Q: One methionine on this target meets three different side chains of the starting binder, so it is the place to begin. The target is ClpS, the ATP-dependent Clp protease adapter protein, from Hyellaceae, and the binder is an 85-residue minibinder.
Target sequence: MGTSVIDKSSTSTVSKHAPRYKVLLHNDDVNPMEYVVQVLMQTIGGMTPPQAVNIMMETHNSGVGLVITCALEHAEFYAETLCNSGLTSTIEADD
Starting binder: SKETMNLKLKVKSLKEVYEVFVIVLLLVGIPVDIDEDEVSNDPEIMSETMKEYVKKKNPNVEFDMDVVKDGDGYDISIYIEVDDD

Here is the predicted structure of the unmutated complex.
């Protein structure tokens, strides 16, 4: 029994993918903004400075920012690493 | 070292424009010693002051910045190009 593919050619094409998880960063008053940016770039491979600045500002302005959406194992690793760096991070399923 | 950076984002105050400016320059290795009080409360003058500051201290860095009021906030566009060392 292989992977099933959901195909709704009558309305749209839908591909089945592995479950994804959002890695969220929560605002705090302790860490300087530049530290948050540096930690994001160190933790997420391939994250650019503009991306990190935007995530930091979203977190600052809205209380929560979306860092990345990825497979559970990576999401758990990223959230744990961000927390070990002194930031506040959680994961949640991506509907 | 990076060759170019392009950044576009929205902020809610001119204070946040200044904060983003400082962070961006720090990321490319340019320390900022101009105080927020010295950078104007007018978006156009602020942008000109920031461009002059970077050019004066770092003539080999290409820096451009636009700050445009949009509703009750500001749209920022920053371009920076740094020579490889």
């Amino acid at each position: 029994m292989g992977t099933s593919v959901i195909d709704k050619s009558s309305t749209s094409t839908v591909s089945k993918h592995a479950p994804r998880y959002k890695v969220l960063l929560h605002n705090d008053d302790v860490n300087p903004m530049e530290y948050v940016v540096q930690v994001l770039m160190q933790t997420i491979g391939g994250m650019t400075p503009p991306q990190a600045v935007n995530i930091m500002m979203e977190t600052h302005n809205s209380g929560v920012g979306l860092v990345i959406t990825c497979a559970l194992e990576h999401a758990e690793f990223y959230a744990e690493t961000l927390c070990n760096s002194g930031l506040t991070s959680t994961i949640e399923a991506d509907d | 070292s990076k060759e170019t950076m392009n950044l576009k984002l929205k902020v809610k105050s001119l204070k946040e424009v200044y904060e983003v400016f400082v962070i961006v320059l720090l990321l490319v290795g340019i320390p900022v010693d101009i105080d927020e009080d010295e950078v104007s409360n007018d978006p156009e003058i602020m942008s000109e002051t920031m461009k002059e500051y970077v050019k004066k201290k770092n003539p080999n860095v290409e820096f451009d910045m636009d700050v445009v009021k949009d509703g009750d906030g500001y749209d920022i566009s920053i371009y920076i190009e740094v020579d490889d060392d």
Which methionine is it, and what lies around it?

A: It is the target's M57. The binder's L9 and V11, on strand 1, and V20, on helix 1, all pack against it. The rest of the site is also helical and mostly hydrophobic: M33, V37, M41, P49, P50, V53 and M56, with one acid, E34, and the polar N54, H60 and N61. From strand 1, the binder's M5 covers P49 and P50 and L7 covers V53. From helix 1, I23 sits on M33, L26 on E34, and L27 on V37 and P49. Structures and binding effects alike are computed, the latter from a model's own rating of each interface, and nothing here is measured. Whether any of these designs binds is unknown.

Q: The starting design is the first incumbent, then. Take E19L, on helix 1. E19 only grazes the target's M33, and the swap trades an acid for a hydrophobic side chain.

A: This mutant ranks worse, and the incumbent stays. The model no longer places the interface with confidence, so L19 has no contacts to read. Leucine might seem a fair match for a methionine, and the contacts don't explain why it fails.

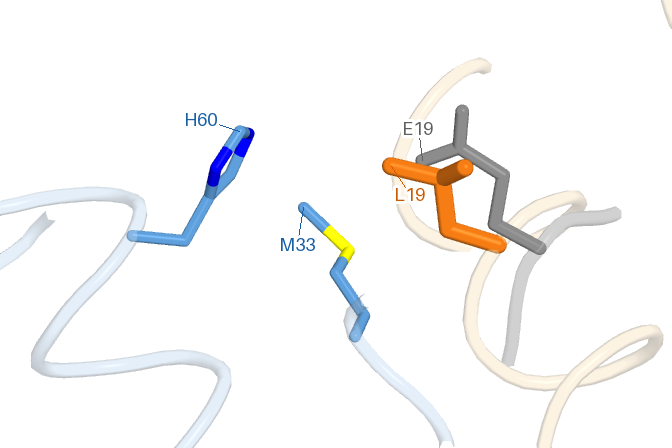
Close-up of E19L, with the old side chain gray, the new one orange and the target's M33 and H60 blue. Throughout, dashed lines are the polar contacts of just the one model drawn; the text follows the consensus of the predictions, so the two can differ.

Q: Next is L9Q/E16Q. L9 packs on M57 from strand 1, while E16, on helix 1, lightly touches M57, H60 and N61. Both become glutamine.

A: The pair is expected to hurt, so the incumbent is unchanged. Neither glutamine has a reliably modelled contact. A likely reason is that L9Q puts a polar group against a hydrophobic methionine, though the two swaps are not separated.

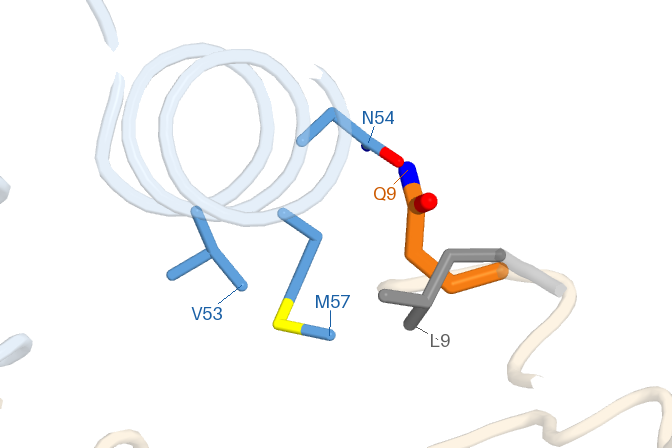
Close-up of L9Q, laid onto the earlier design's pose, with the target's V53, N54 and M57.

Q: What about I23F? I23 sits on helix 1 against M33, and phenylalanine is also hydrophobic, but larger and aromatic.

A: Predicted affinity decreases, and I23 stays. The model is unsure where the mutant sits, so F23 shows no dependable contact. Perhaps the ring is too bulky for the space isoleucine fills.

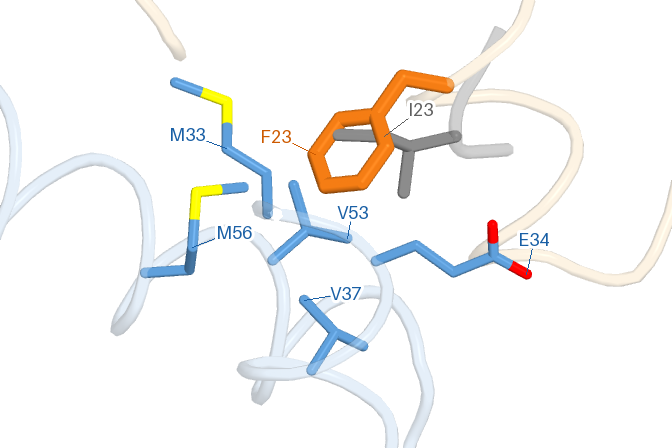
Close-up of I23F, with the target's M33, E34, V37, V53 and M56.

Q: Then M5Y/L9M, both on strand 1. M5 covers the prolines P49 and P50, and L9 packs on M57.

A: The double mutant is predicted to bind worse than the incumbent, which is kept. Neither Y5 nor M9 is placed with confidence. Both new side chains could plausibly face hydrophobic neighbors, so the contacts give no clear reason, and the blame can't be divided.

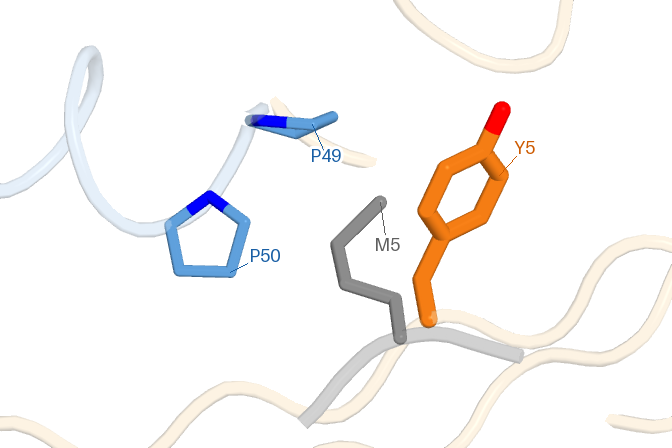
Close-up of M5Y, with the target's P49 and P50.

Q: Now M5L/E19K. M5 is again the residue over P49 and P50, and E19 the one grazing M33. One swap keeps a hydrophobic side chain, and the other reverses a charge.

A: It ranks lower, and the incumbent holds. The predicted interface is too uncertain to show what L5 or K19 does. Nothing here tells which swap is at fault.

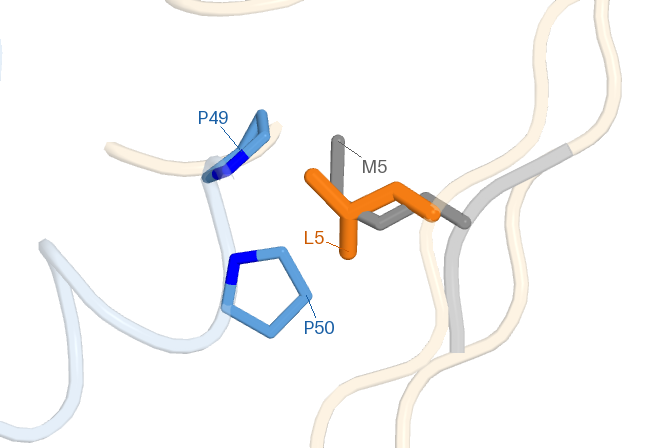
Close-up of M5L, with the target's P49 and P50.

Q: Back to helix 1 with I23T. Threonine is smaller than isoleucine and carries a hydroxyl, and the old residue packs on M33.

A: The swap is expected to hurt, so I23 remains in the incumbent. No trustworthy contact is modelled for T23. The likely cost is lost hydrophobic surface facing a methionine.

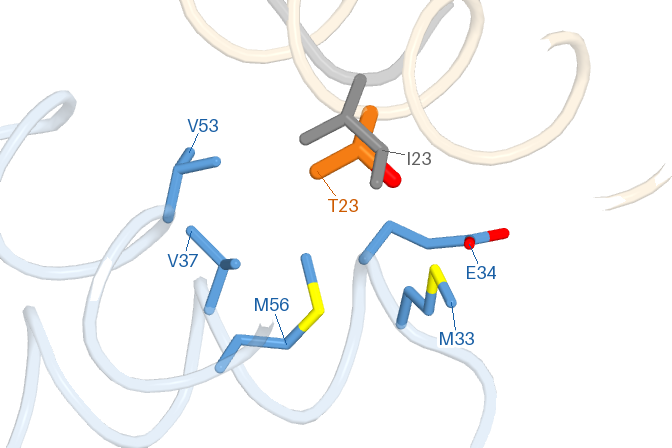
Close-up of I23T, with the target's M33, E34, V37, V53 and M56.

Q: And E19M/I23W? Both old residues face M33, E19 faintly and I23 firmly.

A: This mutant ranks worse too, and it isn't carried forward. M19 and W23 both lack a settled position in the model. Tryptophan is much larger than isoleucine, so crowding at 23 is a fair guess, but E19M may share the blame.

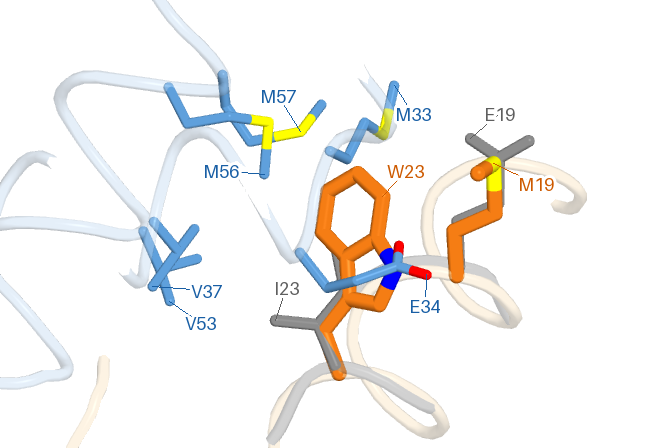
Close-up of I23W and E19M, laid onto the earlier design's pose, with the target's M33, E34, V37, V53, M56 and M57.

Q: Next comes M5K/N6F on strand 1. M5 lies on P49 and P50, and N6 only brushes P50.

A: Predicted affinity decreases, and the incumbent stands. The model gives neither new residue a firm contact. M5K probably costs something by setting a charge against two prolines, while the part played by N6F is unknown.

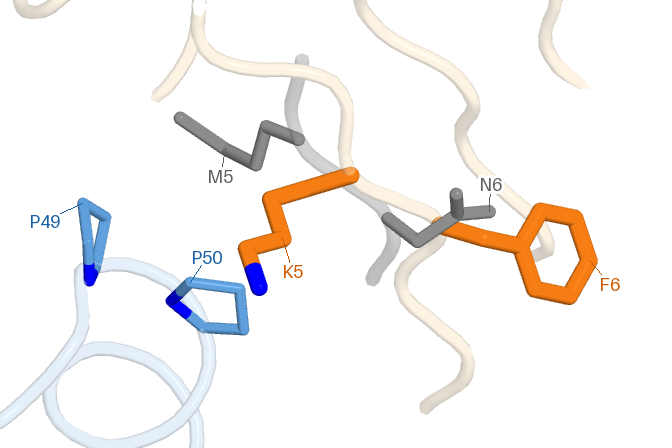
Close-up of M5K and N6F, laid onto the earlier design's pose, with the target's P49 and P50.

Q: Consider L9V alone. L9 packs on M57 from strand 1, and valine is a smaller hydrophobic residue.

A: It is predicted to bind better, and it becomes the new incumbent. V9 packs on both N54 and M57, and the backbone of the neighboring K8 gains a hydrogen bond to N54. The smaller side chain may let the strand settle more favorably.

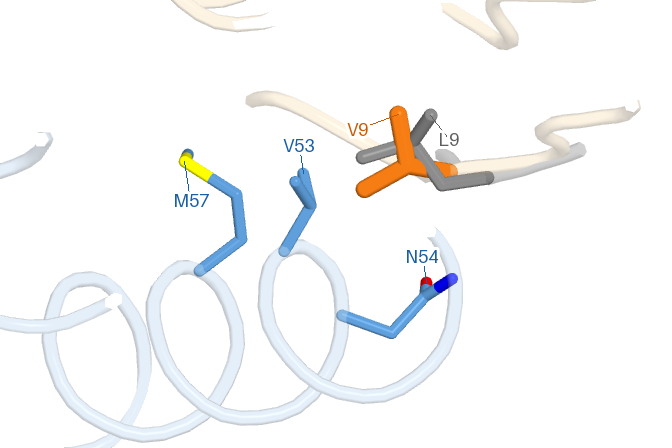
Close-up of L9V, with the target's V53, N54 and M57.

Q: With V9 in place, try K12R/V20Q. K12, in a loop, hydrogen-bonds to the backbone of N61 and packs on that residue. V20, on helix 1, packs on M57.

A: The mutant ranks lower than the V9 incumbent, which is retained. The binder shifts to a different pose, in which R12 keeps no steady contact and Q20 hydrogen-bonds to the target's Q38. That new bond apparently doesn't repay the lost contacts with N61 and M57, though the swaps can't be judged separately.

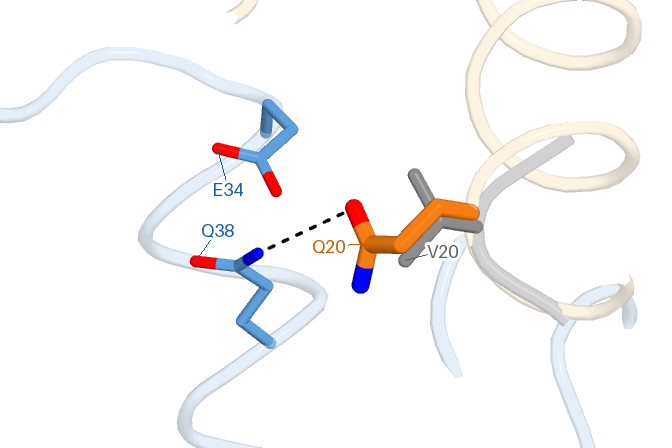
Close-up of V20Q, with the old binder laid onto the new pose and the target's E34 and Q38.

Q: L7Y/I23P changes both elements. L7, on strand 1, packs on P50 and V53, and I23, on helix 1, on M33.

A: It ranks far worse, so both original residues stay. The model has no clear placement for Y7 or P23. Proline tends to disrupt helices, which makes I23P a natural suspect, but L7Y is untested alone.

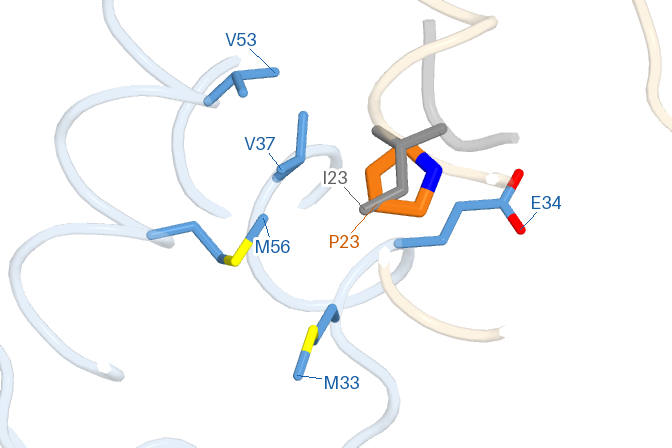
Close-up of I23P, with the target's M33, E34, V37, V53 and M56.

Q: Next, V9I/K10R on strand 1. V9 packs on N54 and M57, and K10 just reaches N61. Each swap is conservative.

A: Even so, predicted affinity decreases sharply, and V9 and K10 are kept. Neither new side chain is modelled reliably. Isoleucine is bulkier than valine and may crowd M57, but K10R could equally matter.

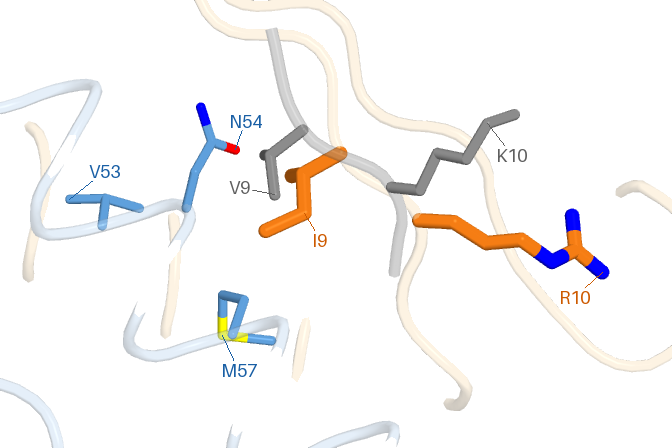
Close-up of V9I and K10R, with the target's V53, N54 and M57.

Q: Then M5W/V82I. M5 is the strand 1 residue on P49 and P50, and V82, on strand 3, has no steady contact with the target.

A: The pair ranks better and becomes the incumbent. W5 still packs on P49 and P50, and I82 still touches nothing steadily. Elsewhere, K8's backbone bond to N54 disappears, as do the contacts of V11 and E16 with M57. Tryptophan's broad aromatic surface probably suits the two prolines, making M5W the likelier source of the gain, though V82I is not ruled out.

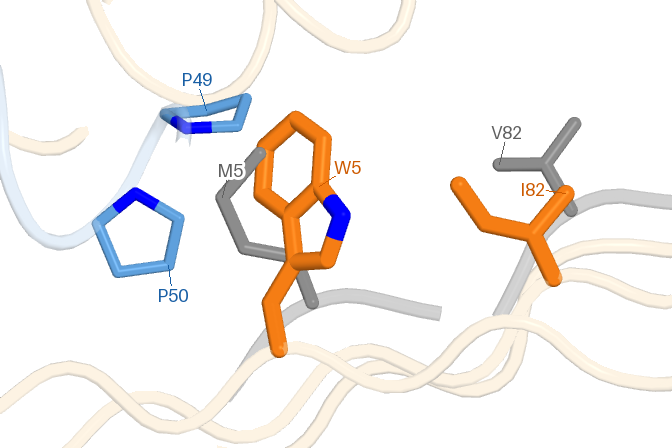
Close-up of M5W and V82I, with the target's P49 and P50.

Q: On that background, E19R/V20F alters two neighbors on helix 1. E19 skims M33, and V20 packs on M57.

A: This one ranks far lower, and the incumbent is untouched. The predicted interface loses its certainty, so R19 and F20 have no contacts to compare. Phenylalanine may be too large beside M57, but the charge reversal at 19 came with it.

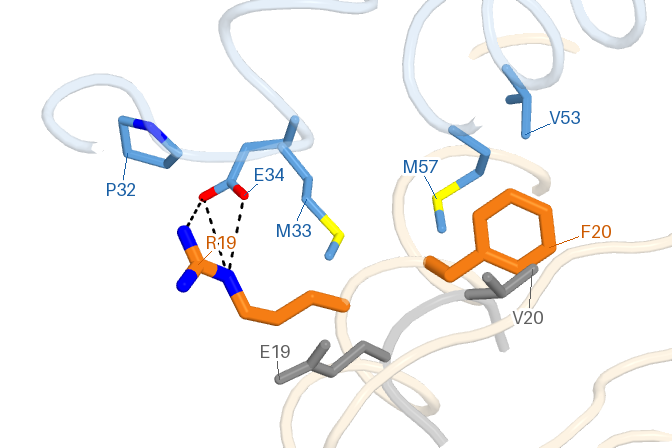
Close-up of V20F and E19R, with the target's P32, M33, E34, V53 and M57.

Q: Now E16L/I23V, also on helix 1. E16 hydrogen-bonds to H60, and I23 packs on M33.

A: Predicted affinity is about level, so the incumbent stays. L16 packs on H60 instead of bonding to it, and V23 rests on M33 and E34. Valine is a modest trim of isoleucine and still hydrophobic, which may be why the interface survives.

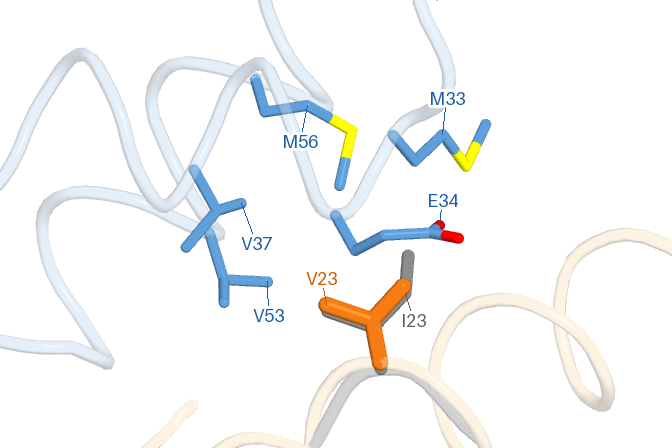
Close-up of I23V, with the target's M33, E34, V37, V53 and M56.

Q: How does N6M/I23R fare? N6 hardly meets P50, and I23 is the residue on M33.

A: It is predicted to bind much worse, and neither swap is kept. M6 and R23 both lack a dependable position. A long charged side chain in place of I23 is poorly matched to M33, a probable but unisolated cause.

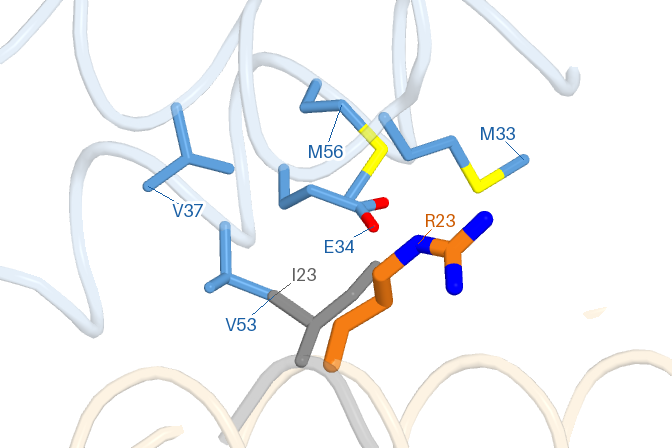
Close-up of I23R, with the target's M33, E34, V37, V53 and M56.

Q: Two positive charges come next on helix 1: E19K/L26R. E19 grazes M33, and L26 packs on the acid E34.

A: The mutant ranks higher and takes over as the incumbent. R26 forms a salt bridge with E34, K19 still only skims M33, and V11 regains its packing on M57. Pairing opposite charges at E34 is the likely benefit, although E19K may contribute.

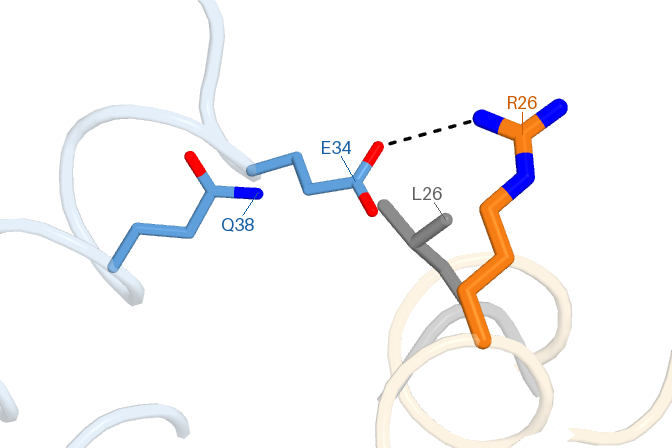
Close-up of L26R, with the target's E34 and Q38.

Q: And V11A/E16D? V11, on strand 1, packs on M57, and E16, on helix 1, hydrogen-bonds to H60.

A: The pair is expected to help, and it replaces the incumbent. A11 makes only light contact with M57 and N61, while D16 keeps the hydrogen bond to H60. The acid's role is preserved, but these contacts don't show where the gain comes from.

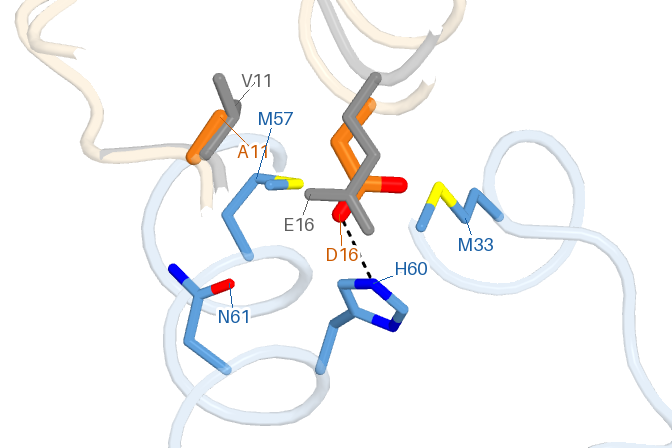
Close-up of E16D and V11A, with the target's M33, M57, H60 and N61.

Q: Which design stands at the end, and how does it compare with the start?

A: The V11A/E16D mutant is the overall best. It carries M5W, L9V, V11A, E16D, E19K, L26R and V82I, ranks far better than the starting design, and has a confidently predicted interface.
Final binder: SKETWNLKVKAKSLKDVYKVFVIVLRLVGIPVDIDEDEVSNDPEIMSETMKEYVKKKNPNVEFDMDVVKDGDGYDISIYIEIDDD

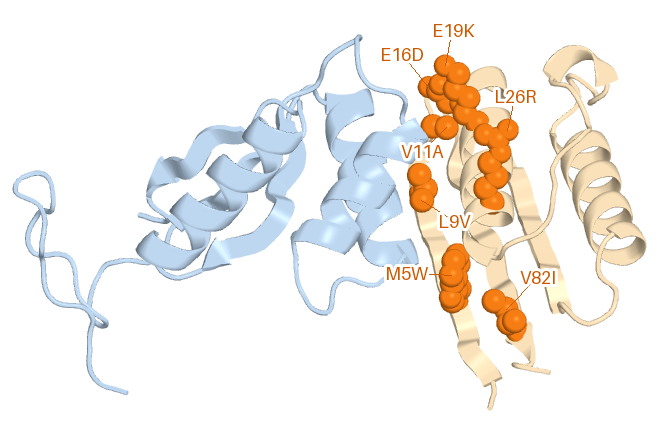
The whole final complex, target pale blue and binder pale orange, with the side chains that differ from the start as orange spheres.

Q: What does this target want from a binder?

A: The predictions favor a hydrophobic strand and helix with polar contacts around them. At position 5, tryptophan over P49 and P50 is favored, while tyrosine, leucine and lysine all sit in losing pairs. L7 covers P50 and V53, and its one replacement, tyrosine, came in a poor pair. Position 9 favors valine against M57: that swap won alone, whereas glutamine, methionine and isoleucine lost in company.

On the helix, position 23 needs a mid-sized aliphatic side chain against M33 and E34. Isoleucine serves, and valine held level beside E16L. Phenylalanine and threonine each lost alone, and tryptophan, proline and arginine lost in pairs. V20 is best left on M57, since glutamine and phenylalanine both appeared in losing pairs, and L27 stays on V37.

For the polar contacts, arginine at 26 suits E34, an acid at 16 can bond to H60, and K12 holds N61, as does K10 through its backbone. Position 19 is less clear: leucine lost alone, and lysine appears in both a losing pair and a winning one. The main things to avoid are polar or oversized side chains where the binder meets M33 and M57, and a charge over the prolines.